Substitutions in an antibody Fv against fungal histone H1

The target is histone H1 from Fungi incertae sedis, possibly a single domain of it: MARGSPAKSKKQASPPSHPKYEDMIRDAIVALKERKGSSRQAIKKYILNTYKLPDNAVTNNRLKLAITKGVDKGTFSFVNGKYSS

The starting Fv, numbered sequentially along each chain, is: VH: EVQLQESGPSLVKPSQTLSLTCSVTGDSITRRVWSWIRKFPGNKLEYMGYIGNYGRTGYHPSLKSRISITRDTSKNQYYLQLNSVTTEDTATYYCARRSFQYWGQGTSVTVSS VL: DIVLTQSPATLSVTPGDSVSLSCRASQSVDELLHWYQQKSHESPRLLIKYADERSSGIPSRFSGSGSGTDFTLSINSVETEDFGMYFCQQRNQRISTFGGGTKLEIK

This is the structural model for those sequences.
């Protein structure tokens, strides 16, 4: 049985400008290496600088949503005002 | 696997204190945020408040003067205390984990003379 | 407090009909809005989280849309088990609020 070739679904499209927000947040927490976790502002600063994202309402909303989802599902912990993975 | 169950009196007299217990199995109450919600006659839901990781609480502003949420981590339970109840506090009371995927079955409380 | 206004208060339909339920917020809640179903004598059941993401085990006939202040829960081809109360909840504040509910009932 023949299945569709992966090459047909993966032409020369532009790569995403950044990873998923959840992954960028995880990378930020790991990179900051703060024993007690990282503040939301420290995570945001790291992501904006590392991935060259604009500091605007859209980016802030996406970051807020991804952090909230990560805490809800247990990907991130929120303790003493700090986030850890 | 996470399970929550409310327990406490079904009838409380006006001016008394309503005390409810939420027993949690399948998760530690020290790791998440745990909530109390109530549903009034007429199907109105109210988020009453929560207790967080280190015992930090937050309360609905209309209840702030008479509500207390506490916990006993050794029993894996958290509690609602509502002082000076009136008939307007008649409701079904739910405990829930803040992701709100897990709710207790609810316990009906009537405030009546 | 963010007030959530649900409309209509009651929606009477025949099984097989498709319906839309509205939830409007008094100020932006971004995408931090959840939808619940509650049948008589049951606990609320999380249907849609974050405006448009179905919770685990929720049939595909349920869908959510919207952001900011205007949100819709859609039920494509209502089944008999779908009758009951539907609530929206905002989580843009530490103390969240619920809408007044929509009753979906058989015509």

All structures and outcomes here are computed predictions, and no binding was measured.

What does heavy R56E do to the starting design? It is predicted to make little difference and is not kept. Heavy Arg56 in CDR-H2 hydrogen-bonds to target Asn80, whereas glutamate only grazes target Phe78 and Val79. That hydrogen bond appears dispensable.

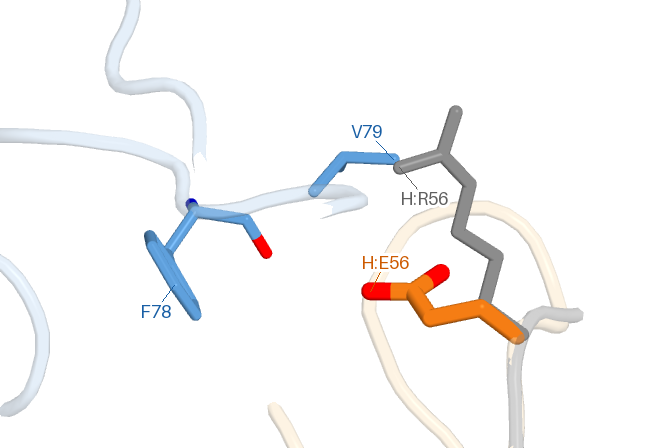
Heavy R56E near target Phe78 and Val79, with the old binder laid onto the new pose, the old side chain gray, the new orange and target residues blue. Here and below, any dashes link polar atoms that lie close in one sampled model; some don't hold up in repeat predictions, and the text doesn't count them.

How does heavy Y54A + light L32E + light E53R fare? It is a predicted loss. Originally, heavy Tyr54 rests against target Val79, light Leu32 lies on target Thr68, and light Glu53 forms a salt bridge with target Lys69. The variant cannot be placed reliably. Lost packing or an arginine facing a lysine could be responsible, but the trial cannot separate them.

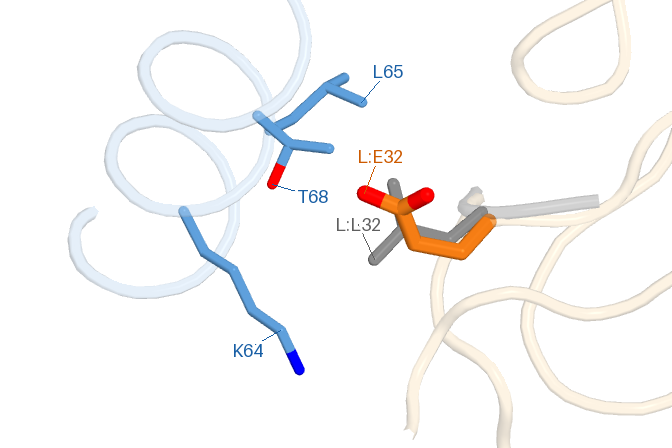
Light L32E laid onto the earlier pose, with target Lys64, Leu65 and Thr68.

What about heavy N53W + light L32D? By the model, this pair is less likely to bind, and its position is uncertain. Heavy Asn53 only brushes target Phe78 and Val79, and tryptophan may not fit there. Alternatively, a charged aspartate may poorly replace light Leu32 against target Thr68.

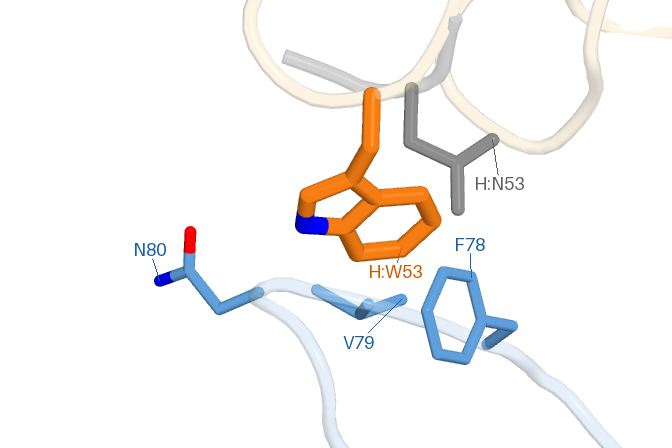
Heavy N53W laid onto the earlier pose, with target Phe78, Val79 and Asn80.

What follows from light Y50N in CDR-L2? The Fv is predicted to bind more weakly, with no dependable arrangement on the target. Light Tyr50 lies against target Leu65 and Lys69 and hydrogen-bonds to target Asp72. Asparagine can form hydrogen bonds too, but probably lacks the reach and surface to do both jobs.

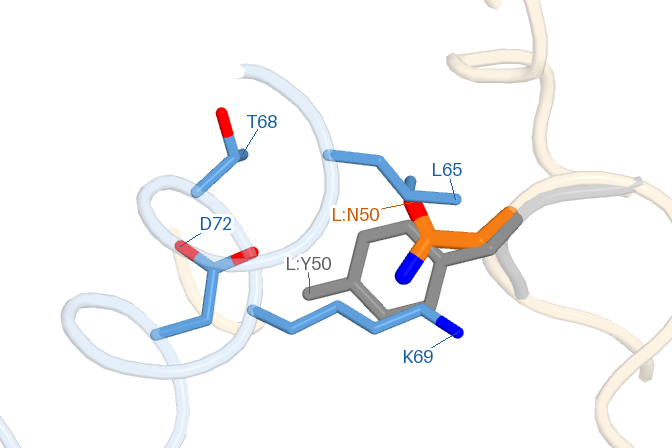
Light Y50N laid onto the earlier pose, with target Leu65, Thr68, Lys69 and Asp72.

How does light D30N in CDR-L1 compare? It is predicted to be harmful. Light Asp30 touches target Asn61 and forms a salt bridge with target Lys64, while the variant's contacts are unresolved. Because asparagine has nearly the same shape, the missing charge is the likely cause.

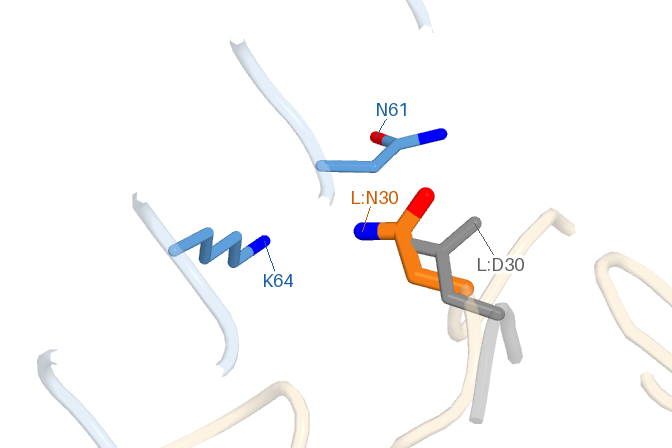
Light D30N with target Asn61 and Lys64.

What happens with light Y50E? The result is a predicted loss, without a well-defined complex. Glutamate could in principle pair with target Lys69, but it gives up the aromatic ring and brings a negative charge near target Asp72. Together with the asparagine result, this suggests that the ring matters.

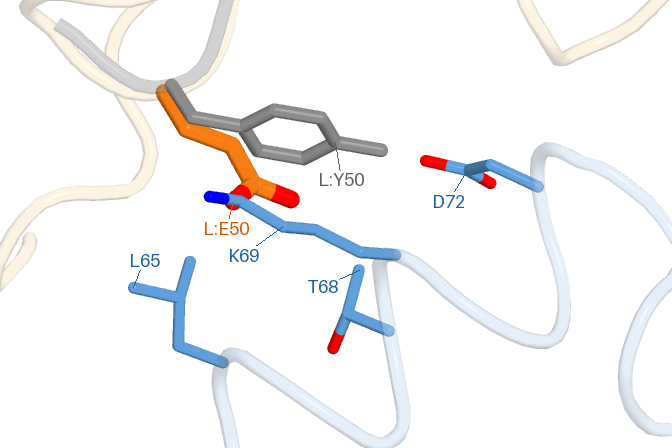
Light Y50E laid onto the earlier pose, with target Leu65, Thr68, Lys69 and Asp72.

What is the effect of heavy R32Y in CDR-H1? Binding is predicted to weaken, so the starting Fv remains the working design. Heavy Arg32 only skims target Asp72, Lys73 and Gly74, and the variant has no reliable placement. Such faint contacts explain little, although a positive charge may suit this helix end.

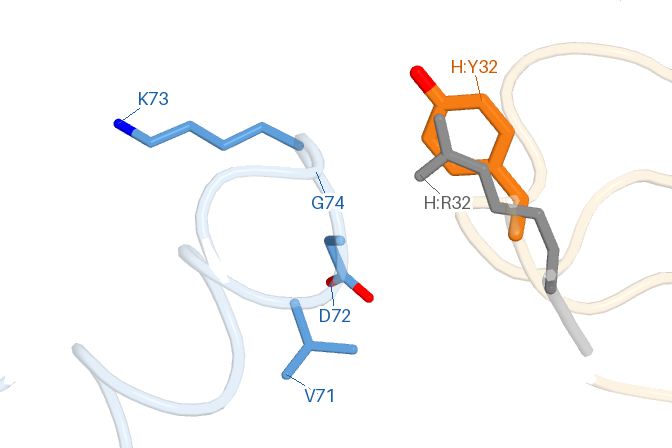
Heavy R32Y with target Val71, Asp72, Lys73 and Gly74.

How does heavy R56E + heavy S99G + light E31Q turn out? It is a predicted gain and becomes the working design. Heavy Glu56 rests on target Val79 in place of arginine's bond to target Asn80, and heavy Gly99 grazes target Asp72 as serine did. Light Gln31 loses glutamate's hydrogen bond to target Asn61 and most of its contact with target Leu65, against which light Leu32 now settles. Heavy R56E alone was neutral, so the gain presumably needs at least one of the other substitutions.

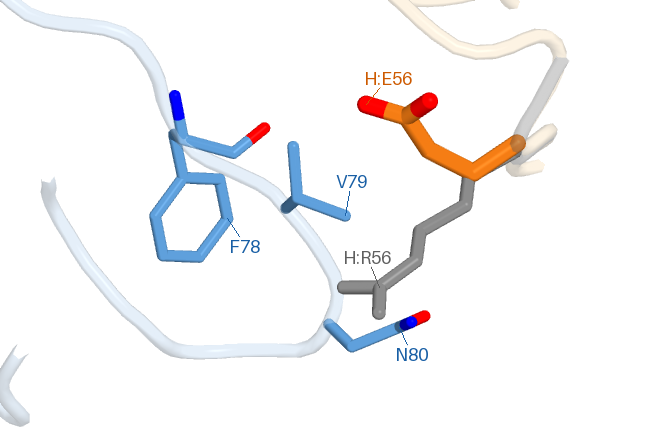
Heavy R56E with target Phe78, Val79 and Asn80, the old binder laid onto the new pose.

What does light L32Y do to this working design? It causes a large predicted loss. Light Leu32 nestles against Lys64, Leu65 and Thr68 on the target helix, and with tyrosine the model finds no convincing fit. The ring is probably too bulky. A compact nonpolar side chain seems to suit the site, which also fits the trials that included acids here.

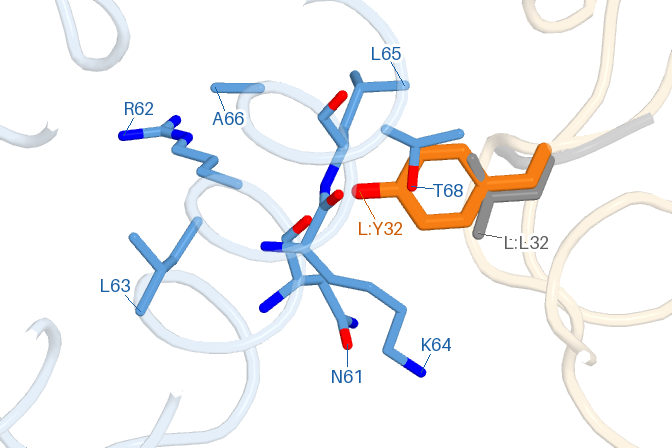
Light L32Y laid onto the earlier pose, with target residues including Lys64, Leu65 and Thr68.

Where does heavy Y54W + heavy R98Q + light Y50E lead? By the model, the variant is far less likely to bind, and its contacts cannot be assigned. It alters heavy Tyr54 against target Val79, heavy Arg98 beside target Val71 and Asp72, and light Tyr50 on the helix. Light Y50E was already unfavorable alone, so the heavy substitutions cannot be judged.

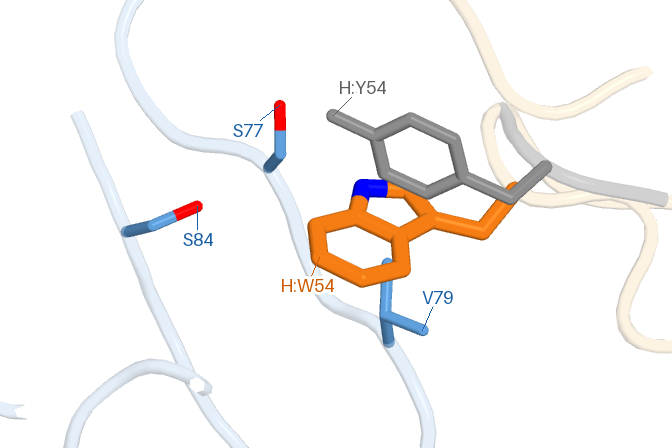
Heavy Y54W laid onto the earlier pose, with target Ser77, Val79 and Ser84.

What comes of light D30E + light Q31E? The pair is predicted to be harmful. Light Glu30 keeps the contact with target Asn61 but loses the salt bridge to target Lys64. Light position 31 trades a faint touch on target Leu65 for one on target Asn61. Side-chain length may matter at light position 30, though the reversion next door could also contribute.

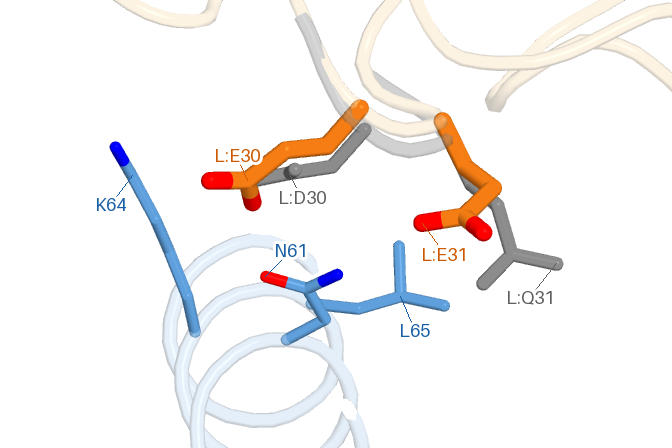
Light D30E + light Q31E with target Asn61, Lys64 and Leu65.

How does the design respond to light R91L in CDR-L3? The substitution is predicted to be harmless, but brings no clear gain and is not kept. Light Arg91 forms a salt bridge with target Asp72, while leucine makes no lasting target contact. The bridge may do little more than repay the cost of taking its charges out of water.

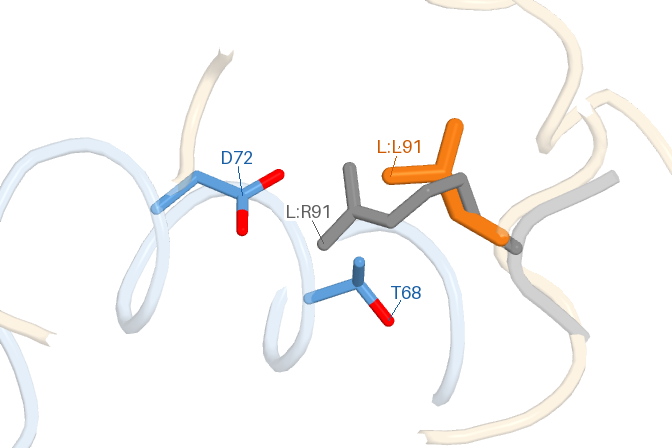
Light R91L with target Thr68 and Asp72.

And heavy R98S in CDR-H3? This Fv is predicted to bind more tightly and becomes the working design. Arginine brushed target Val71 and Asp72, and serine only brushes the latter, but the backbone of heavy Gly99 now hydrogen-bonds to that aspartate. The smaller side chain may let the loop settle closer. The gain comes despite losing the salt bridge from light Asp30 to target Lys64.

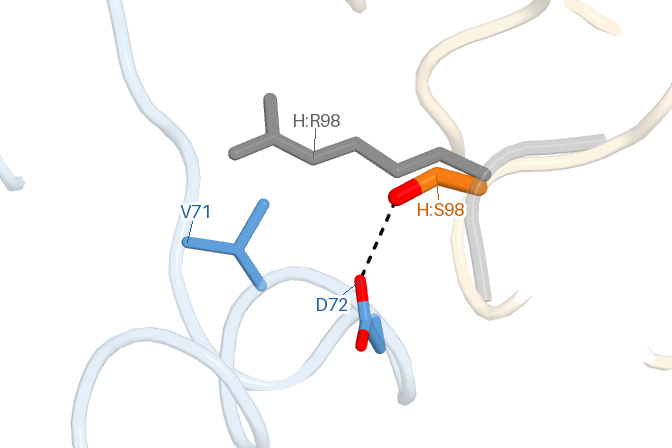
Heavy R98S with target Val71 and Asp72.

What results from heavy S98D + light R91S? The predicted loss is large, and no trustworthy complex emerges. An acid replaces the serine beside target Asp72 just as that residue loses its arginine partner. Repulsion between the aspartates is plausible, especially since leucine was tolerated at light position 91, but neither substitution is tested alone.

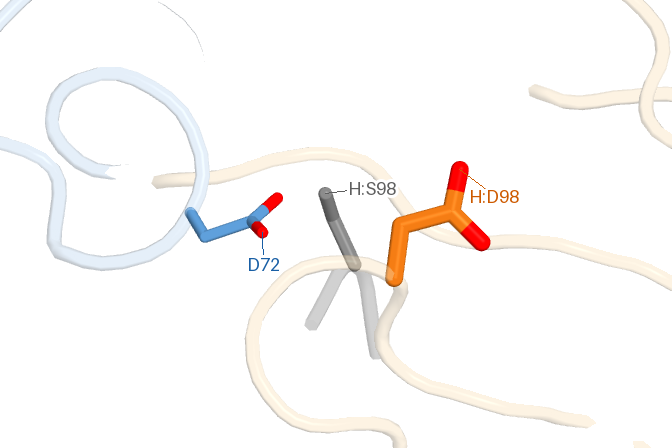
Heavy S98D laid onto the earlier pose, with target Asp72.

How does light Y50T fare? Binding is predicted to be much weaker, with the Fv's placement uncertain. Threonine retains a hydroxyl, but is probably too short to cover target Leu65 and Lys69 while reaching target Asp72. Like asparagine and glutamate, it lacks tyrosine's broad ring.

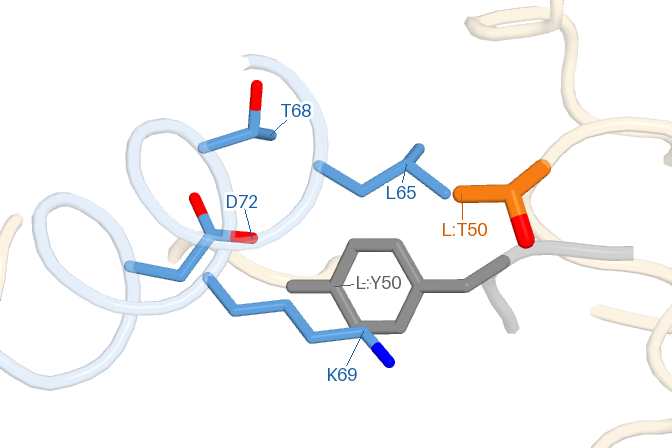
Light Y50T with target Leu65, Thr68, Lys69 and Asp72.

What does light R91I do? It is predicted to be helpful and is carried forward. Isoleucine gives up the salt bridge and only grazes target Thr68 and Asp72. Heavy Ser98 now presses against that aspartate and hydrogen-bonds to its backbone, while the bond from heavy Gly99 disappears. Light Asp30 leaves target Asn61 and regains its bridge to target Lys64. The benefit therefore looks indirect. Leucine was tried with heavy Arg98 still present, so either shape or context could explain the difference.

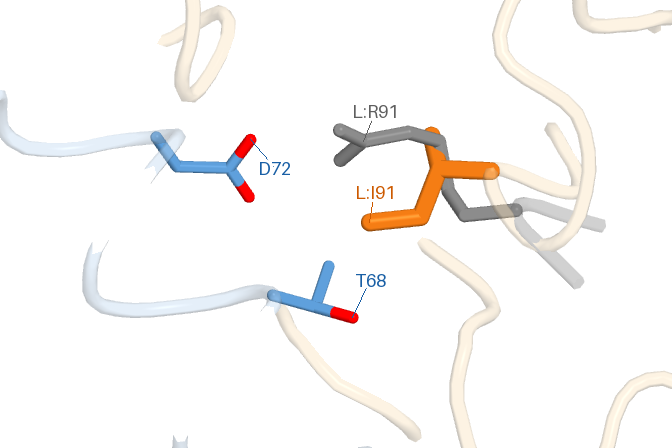
Light R91I with target Thr68 and Asp72.

What happens with heavy N53Q + light N92D? The pair gives a predicted gain and is kept. Heavy Asn53 had come to hydrogen-bond to target Ser77, and the longer glutamine lies against that serine and reaches the backbone of target Phe76. Light Asp92 turns a hydrogen bond with target Lys64 into a salt bridge. Elsewhere, light Asp30 packs against the same lysine, light Arg94 bonds to the backbone of target Phe78, and heavy Tyr54 leaves target Val79. Either substitution, or both, may be responsible.

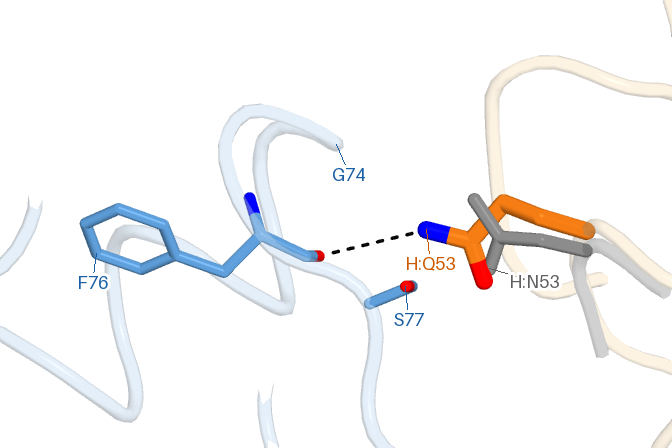
Heavy N53Q with target Gly74, Phe76 and Ser77.

The best design overall carries heavy N53Q + R56E + R98S + S99G and light E31Q + R91I + N92D. By the model, it is far more likely to bind than the start, and its interface is predicted with confidence: VH: EVQLQESGPSLVKPSQTLSLTCSVTGDSITRRVWSWIRKFPGNKLEYMGYIGQYGETGYHPSLKSRISITRDTSKNQYYLQLNSVTTEDTATYYCARSGFQYWGQGTSVTVSS VL: DIVLTQSPATLSVTPGDSVSLSCRASQSVDQLLHWYQQKSHESPRLLIKYADERSSGIPSRFSGSGSGTDFTLSINSVETEDFGMYFCQQIDQRISTFGGGTKLEIK

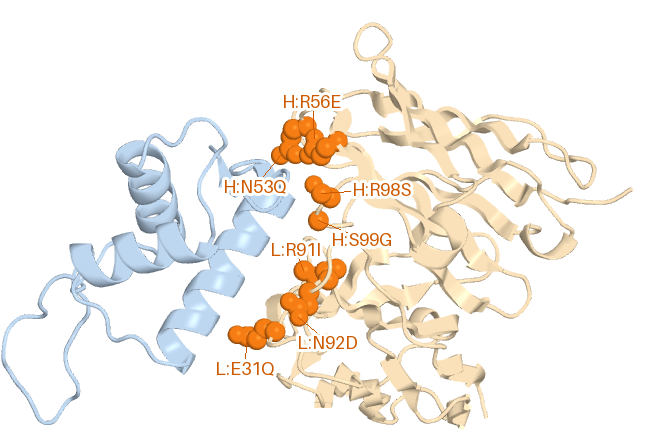
The final complex, with the target pale blue, the binder pale orange and side chains that differ from the start as orange spheres.

Along the target helix, the predictions favor a tyrosine at light position 50, covering target Leu65 and Lys69 and bonding to target Asp72, and a compact nonpolar residue such as light Leu32 against target Lys64 and Thr68. They favor acids opposite the lysines, with light Asp30 and Asp92 at target Lys64 and light Glu53 at target Lys69. Around target Asp72, they prefer a small polar residue at heavy position 98, isoleucine at light position 91, and heavy Arg32, which bonds to the backbone of target Asp72 and Lys73. From target Phe76 to Val79, heavy Gln53 and light Arg94 supply backbone hydrogen bonds, while heavy Tyr54 and Glu56 add packing, though their separate contributions are uncertain.

The predictions disfavor losing the ring at light position 50, adding one at light position 32, neutralizing light Asp30, and replacing heavy Arg32 with tyrosine. Less certainly, because the evidence comes from combined substitutions, they also argue against acids at light position 32 or heavy position 98, and against a positive charge facing target Lys69.